# Fitting a nanobody to a pterin dehydratase

How does a binder hold a surface where acidic side chains, greasy patches and exposed backbone lie side by side? Covering nonpolar atoms is generally favorable, but any polar group buried with them needs a partner to replace the water it loses. That was the problem posed by this site on a putative pterin-4-alpha-carbinolamine dehydratase from Pseudomonadota.

Target: MHPDGLDALLQTDWALDADGRAITRSFTFSDFNAAFGFMTRAALVAEKLNHHPEWTNVYKRVDVRLTTHDAGGLSDMDVKLARKMNDFAGQ

Starting nanobody: EVQLVESGGGLVQPGGSLRLSCAASGFTLSEYYMSWVRQAPGKGLEWIGRITTGGSTKYNPSLKSLVTISRDNSKNTLYLQMNSLRAEDTATYYCARAPSLRPDEIGAMPIWGQGTTVTVSS

Modelled complex:
Amino acid sequence: MHPDGLDALLQTDWALDADGRAITRSFTFSDFNAAFGFMTRAALVAEKLNHHPEWTNVYKRVDVRLTTHDAGGLSDMDVKLARKMNDFAGQ
Amino acid sequence: EVQLVESGGGLVQPGGSLRLSCAASGFTLSEYYMSWVRQAPGKGLEWIGRITTGGSTKYNPSLKSLVTISRDNSKNTLYLQMNSLRAEDTATYYCARAPSLRPDEIGAMPIWGQGTTVTVSS
């Protein structure tokens, strides 16, 4: 599935996962407060969308994987959340 | 069929330059992070660098002054420019499709080319 807006995200540092069923990006911030603030804002949007990321945070770094299990790959919701994450990271 | 094919290897004199190519088929190269990796005879794999979907590059600090990674999306081809080559740069050079989260993690690269051999000899 190739949702609308995916090509624009792939022009940023979002990339298809190695098997092509997800998009992934690593975000690195100036400190933990910035990383946690990013995650907090992203979490509120994720809950509003009822679409949640697979992610890991270590100190300044947040690794994110977005996929839609029901679709067996990517959907419009992955694109919507990725865009918000880019906005929150200042991209 | 997903495939990567490296080319441009060969014999080169010390101090010389060489550009390696990596042609991708079966997928759009610019949708993935891509890495270059090398293996000198009798040695382990050494990560050279990667290029992101957005075109940003990062290199192994020990090789940064010697190499440049670039990409031509219209040809679906990845390049490795190498300059000021020395005997220690003799190796088989591979391109690989890399995960964006850990693009220098060699064991996590699922798609590899067969490699092209560079020999630097006086």

Every structure and effect on binding here was a judgment from a prediction model, not a measurement. Each mutant was built from and compared with the reference, the best design so far. Numbering runs sequentially along each chain, not by an antibody scheme.

## 1. R102Y

The predicted grip of the R102Y mutant loosened. Arg102, in the binder's CDR3 loop, had no consistent target contact, yet with tyrosine there the nanobody could not be placed reliably. The contacts did not explain the loss.

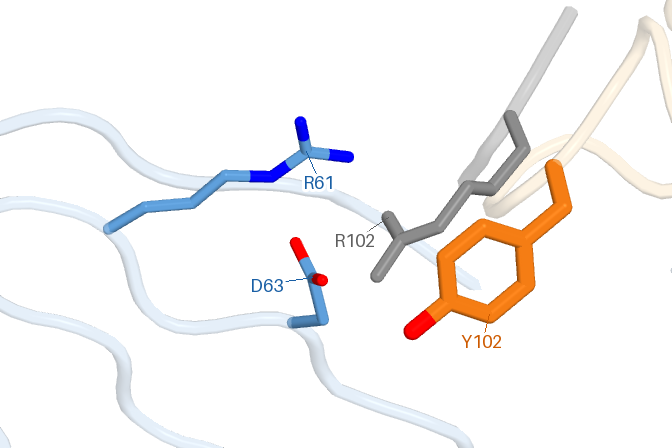
R102Y, with the old side chain in gray, the new one in orange, and target residues Arg61 and Asp63 in blue. Here and below, any dashes link polar atoms that lie close in one sampled model; the text goes by what most predictions agree on, which may be fewer bonds.

## 2. E31Y

The model estimated that E31Y greatly boosted binding, and this mutant became the reference. In CDR1, Glu31 had held its negative charge near the target's Asp7. Tyrosine hydrogen-bonded to that aspartate instead, while preserving the packing against target Leu10 and Leu16 and the backbone bond to Leu16. Trading repulsion for a hydrogen bond probably outweighed the loss of a bond between binder Thr53 and the Leu10 backbone.

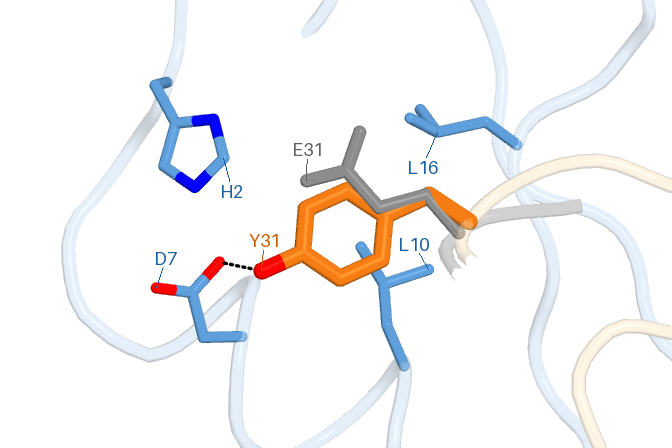
E31Y beside target His2, Asp7, Leu10 and Leu16.

## 3. Y31F

With Y31F, predicted binding deteriorated sharply relative to the reference. No dependable complex emerged. Phenylalanine keeps the ring but lacks the hydroxyl that reached target Asp7, which suggested that removing the charge was only part of tyrosine's value.

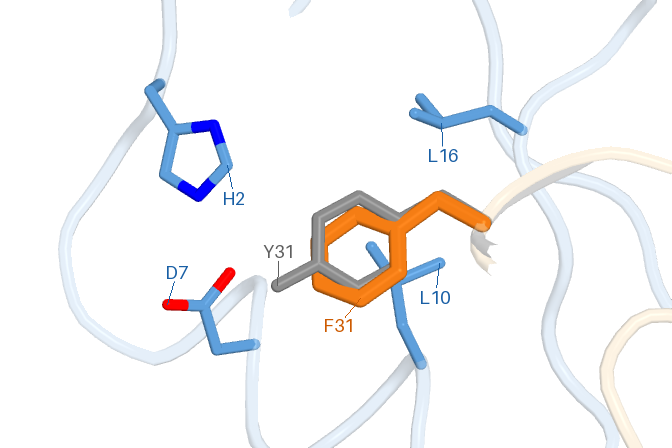
Y31F overlaid on the reference pose, with target His2, Asp7, Leu10 and Leu16.

## 4. L101I

The modelled grip of L101I neither tightened nor loosened, so leucine stayed. In CDR3, Leu101 had rested against target Thr24 and Asp63, and its isomer kept only Asp63. Elsewhere, binder Thr53 regained its bond to target Leu10, while binder Arg102 approached the target's similarly charged Arg61. These shifts may have offset one another.

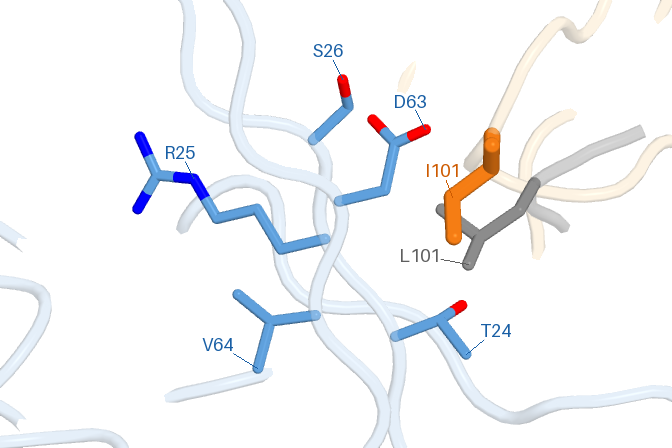
L101I near target Thr24, Arg25, Ser26 and Asp63.

## 5. Y32F

By the model's estimate, Y32F left binding about the same, and it was not kept. Both rings at this CDR1 position lay against target Leu16, Asp17, Ala18 and Gly20, and binder Ser100 gained a hydrogen bond to Asp17. This hydroxyl, unlike its neighbor's, appeared dispensable.

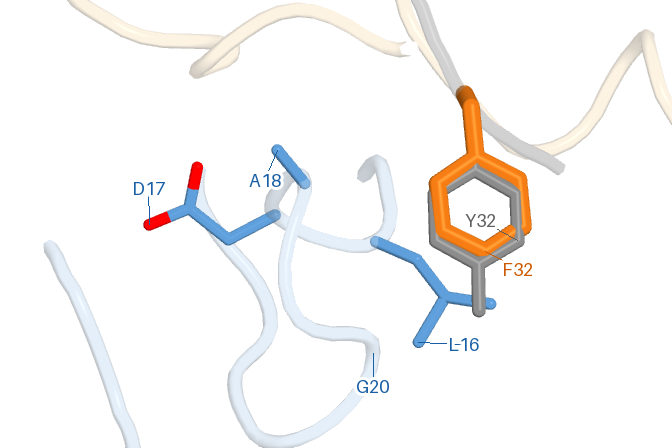
Y32F with target Leu16, Asp17, Ala18 and Gly20.

## 6. Y32H and A98T

For Y32H with A98T, predicted binding persisted essentially unchanged, and the reference stood. His32 packed only against target Leu16 but also hydrogen-bonded to its backbone, perhaps compensating for the smaller footprint. In CDR3, Ala98 had grazed target Ala18, whereas threonine found no lasting contact.

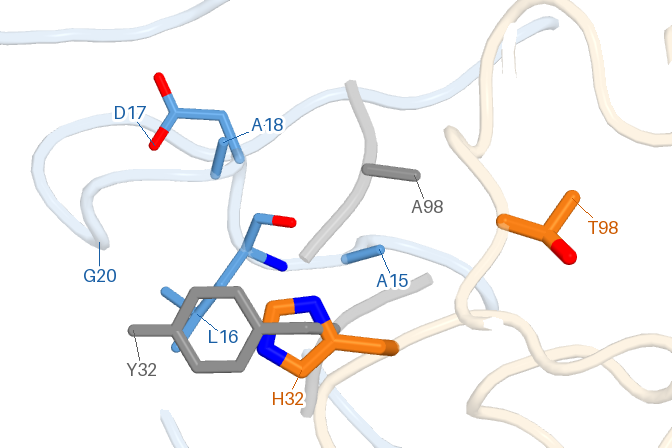
Y32H and A98T near target Leu16, Asp17, Ala18 and Gly20.

## 7. Y32L

The computed grip of Y32L loosened dramatically. Of tyrosine's packing partners, leucine retained only target Leu16, and new contacts from binder Thr53 and Arg97 did not rescue it. Histidine had been tolerated with similarly reduced packing, so a flat aromatic ring may be what mattered.

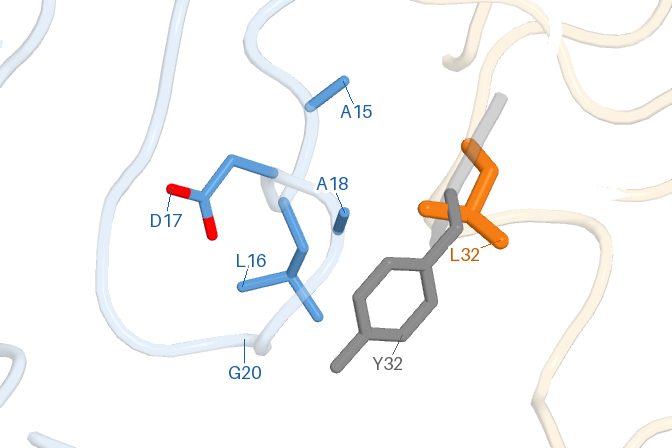
Y32L beside target Leu16, Asp17, Ala18 and Gly20.

## 8. L101W

The model estimated that L101W diminished binding. Tryptophan still lay against target Thr24 and Asp63, and its backbone gained a hydrogen bond to target Arg61. The contacts offered no clear reason for the decline, though the bulky ring may have fitted these strands less comfortably.

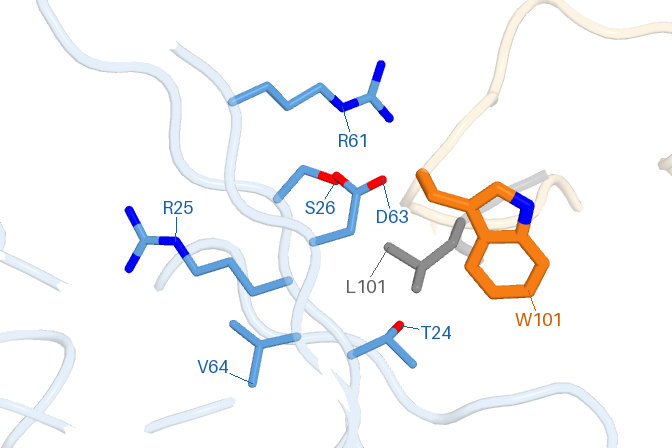
L101W with target Thr24, Arg61, Asp63 and their neighbors.

## 9. S100L

Relative to the reference, predicted binding deteriorated severely with S100L. In CDR3, Ser100 had hydrogen-bonded to target Thr24 and, through its backbone, to Asp17. The leucine mutant had no trustworthy placement, plausibly because a larger, greasy side chain could not replace a small hydroxyl-bearing one.

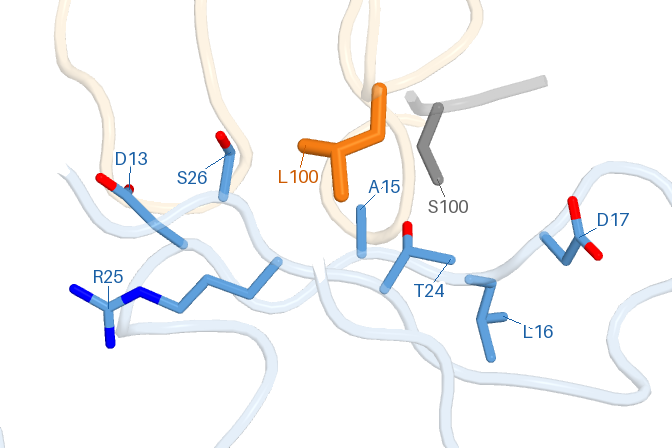
S100L among target residues including Asp17 and Thr24.

## 10. G55H and P99D

The predicted grip tightened with G55H and P99D together, and both entered the reference. Position 55, in CDR2, made no stable target contact before or after. Pro99, in CDR3, had brushed target Asp17 and Ala18, while aspartate had no regular partner. The contacts did not account for the gain, and neither substitution could be credited alone.

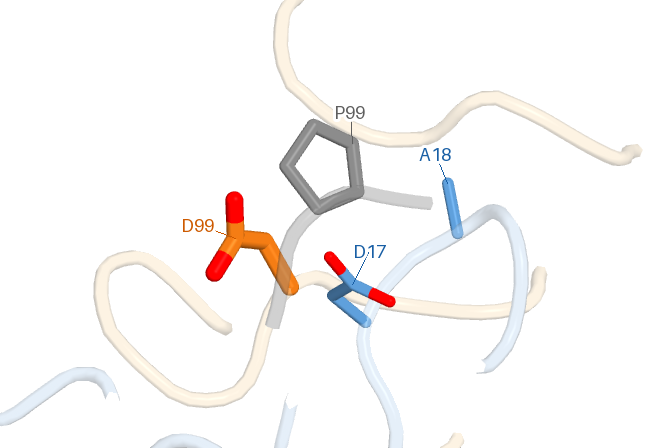
P99D near target Asp17 and Ala18.

## 11. P110D

The model estimated that P110D boosted binding, and it too was carried forward. Pro110, in CDR3, had no persistent target contact, and aspartate only skimmed target Ala18. So faint a touch explained little; an effect on loop shape or charge was possible.

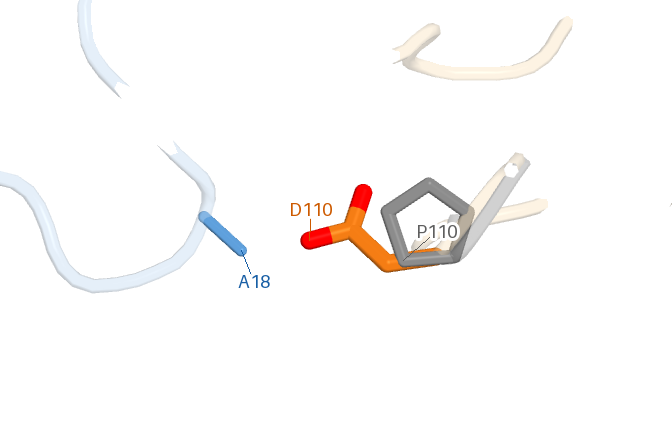
P110D with target Ala18.

## 12. Y32L and T53G

With Y32L and T53G, computed binding fell far below the reference. Tyr32 had leaned on target Leu16, while Thr53, in CDR2, had bonded to the backbone of target Thr12 and Trp14 and packed against Trp14 and Ala15. The mutant yielded no convincing complex. Glycine lacks threonine's side chain, but Y32L had already been damaging alone, so the cost of T53G remained unknown.

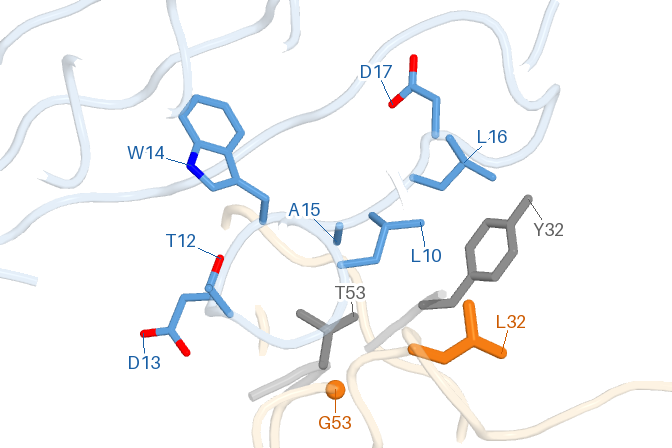
Y32L and T53G near target Thr12, Trp14, Ala15 and Leu16.

## 13. Y31N

The modelled grip of Y31N loosened greatly. Tyr31 had covered target His2, Leu10 and Leu16 while bonding to Asp7, and without it the nanobody's position became uncertain. Asparagine can donate hydrogen bonds, but probably lacked the reach and broad packing face.

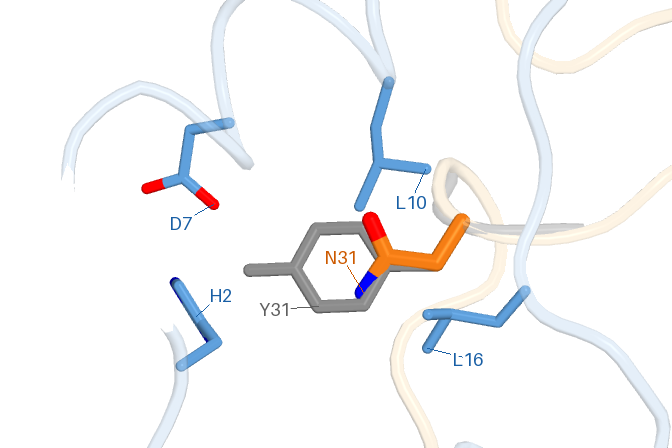
Y31N overlaid on the reference pose, with target His2, Asp7, Leu10 and Leu16.

## 14. T52N

According to the model, T52N diminished binding. In CDR2, Thr52 had both hydrogen-bonded to and nestled against target Asp13; asparagine kept only the bond. Binder Gly54 lost its own bond to Asp13, and Thr53 traded packing against target Trp14 for contacts with Leu10. The compact threonine seemed to seat this loop better.

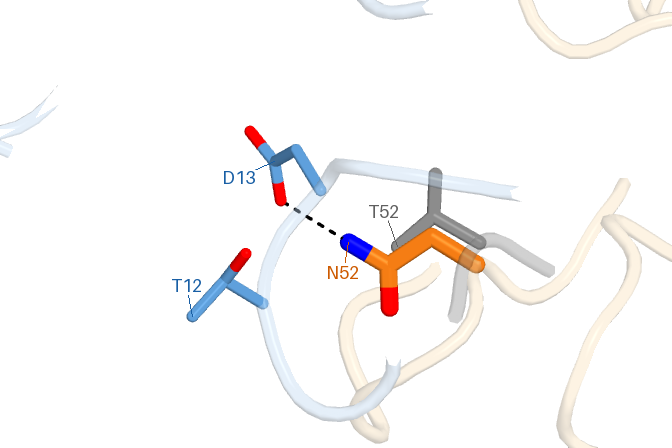
T52N beside target Thr12 and Asp13.

## 15. S100R and D110R

For S100R with D110R, predicted binding deteriorated steeply. Ser100 had bonded to both the side chain and backbone of target Thr24, and Asp110 had lightly touched target Ala18. With two arginines, no reliable arrangement was found. Crowding at position 100 would fit the S100L result, but the charge reversal at 110 could also have contributed.

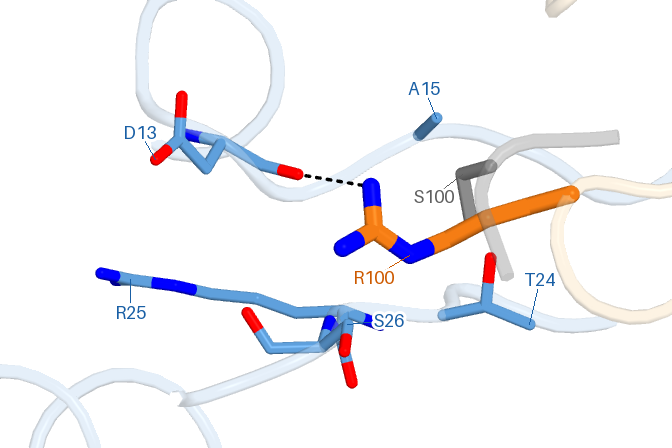
S100R with target Asp13, Ala15, Thr24, Arg25 and Ser26.

## 16. Y31V and G54N

The predicted grip of the Y31V and G54N mutant became far looser. The model could not settle on a bound position. Valine had neither the ring nor the hydroxyl of Tyr31, and asparagine may have disturbed the CDR2 turn where Gly54's backbone had bonded to target Thr12 and Asp13. The two effects could not be separated.

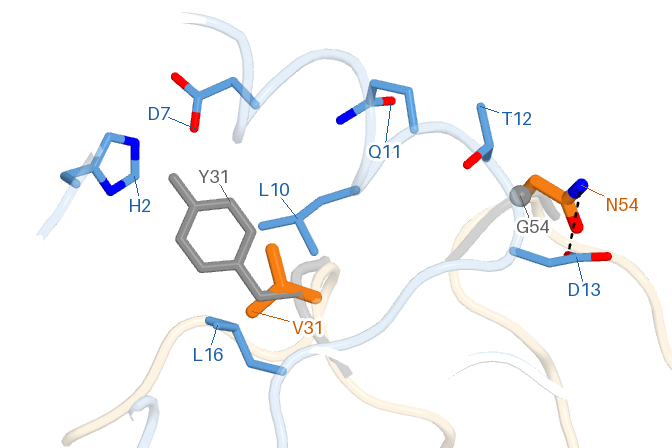
Y31V and G54N near target Asp7, Leu10, Thr12, Asp13 and Leu16.

## What this target asks of a binder

The best design was mutant 11, carrying E31Y, G55H, P99D and P110D. Its predicted binding was far better than the starting nanobody's, and its interface was modelled with confidence.

Final nanobody: EVQLVESGGGLVQPGGSLRLSCAASGFTLSYYYMSWVRQAPGKGLEWIGRITTGHSTKYNPSLKSLVTISRDNSKNTLYLQMNSLRAEDTATYYCARADSLRPDEIGAMDIWGQGTTVTVSS

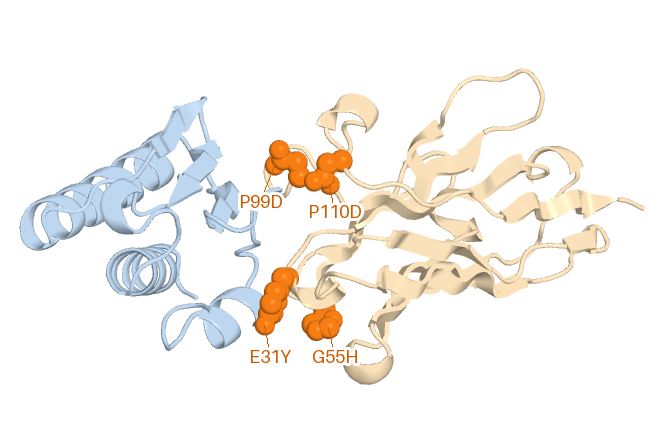
The final complex, with the target in pale blue, the binder in pale orange and the substituted side chains as orange spheres.

In CDR1, the predictions favored tyrosine at 31, pairing a ring against the target's leucines with a hydroxyl for its Asp7. Glutamate, phenylalanine and asparagine all fared much worse. Position 32 accepted other aromatic rings, but not leucine.

In CDR2, the favored design used compact Thr52, Thr53 and Gly54, helped by Tyr33 from CDR1, to engage the target loop from Thr12 to Ala15. In CDR3, Arg97 bonded to the backbone of target Ala18, small polar Ser100 met target Thr24, and position 101 suited leucine or isoleucine over tryptophan. Tyr33 and Arg97 were never varied.

The predictions also favored keeping Arg102, Asp110 and the His55–Asp99 combination, despite their scant contact with the target. They argued against placing an acid beside target Asp7, adding bulk at binder positions 100 and 101, and swapping Thr52 for asparagine.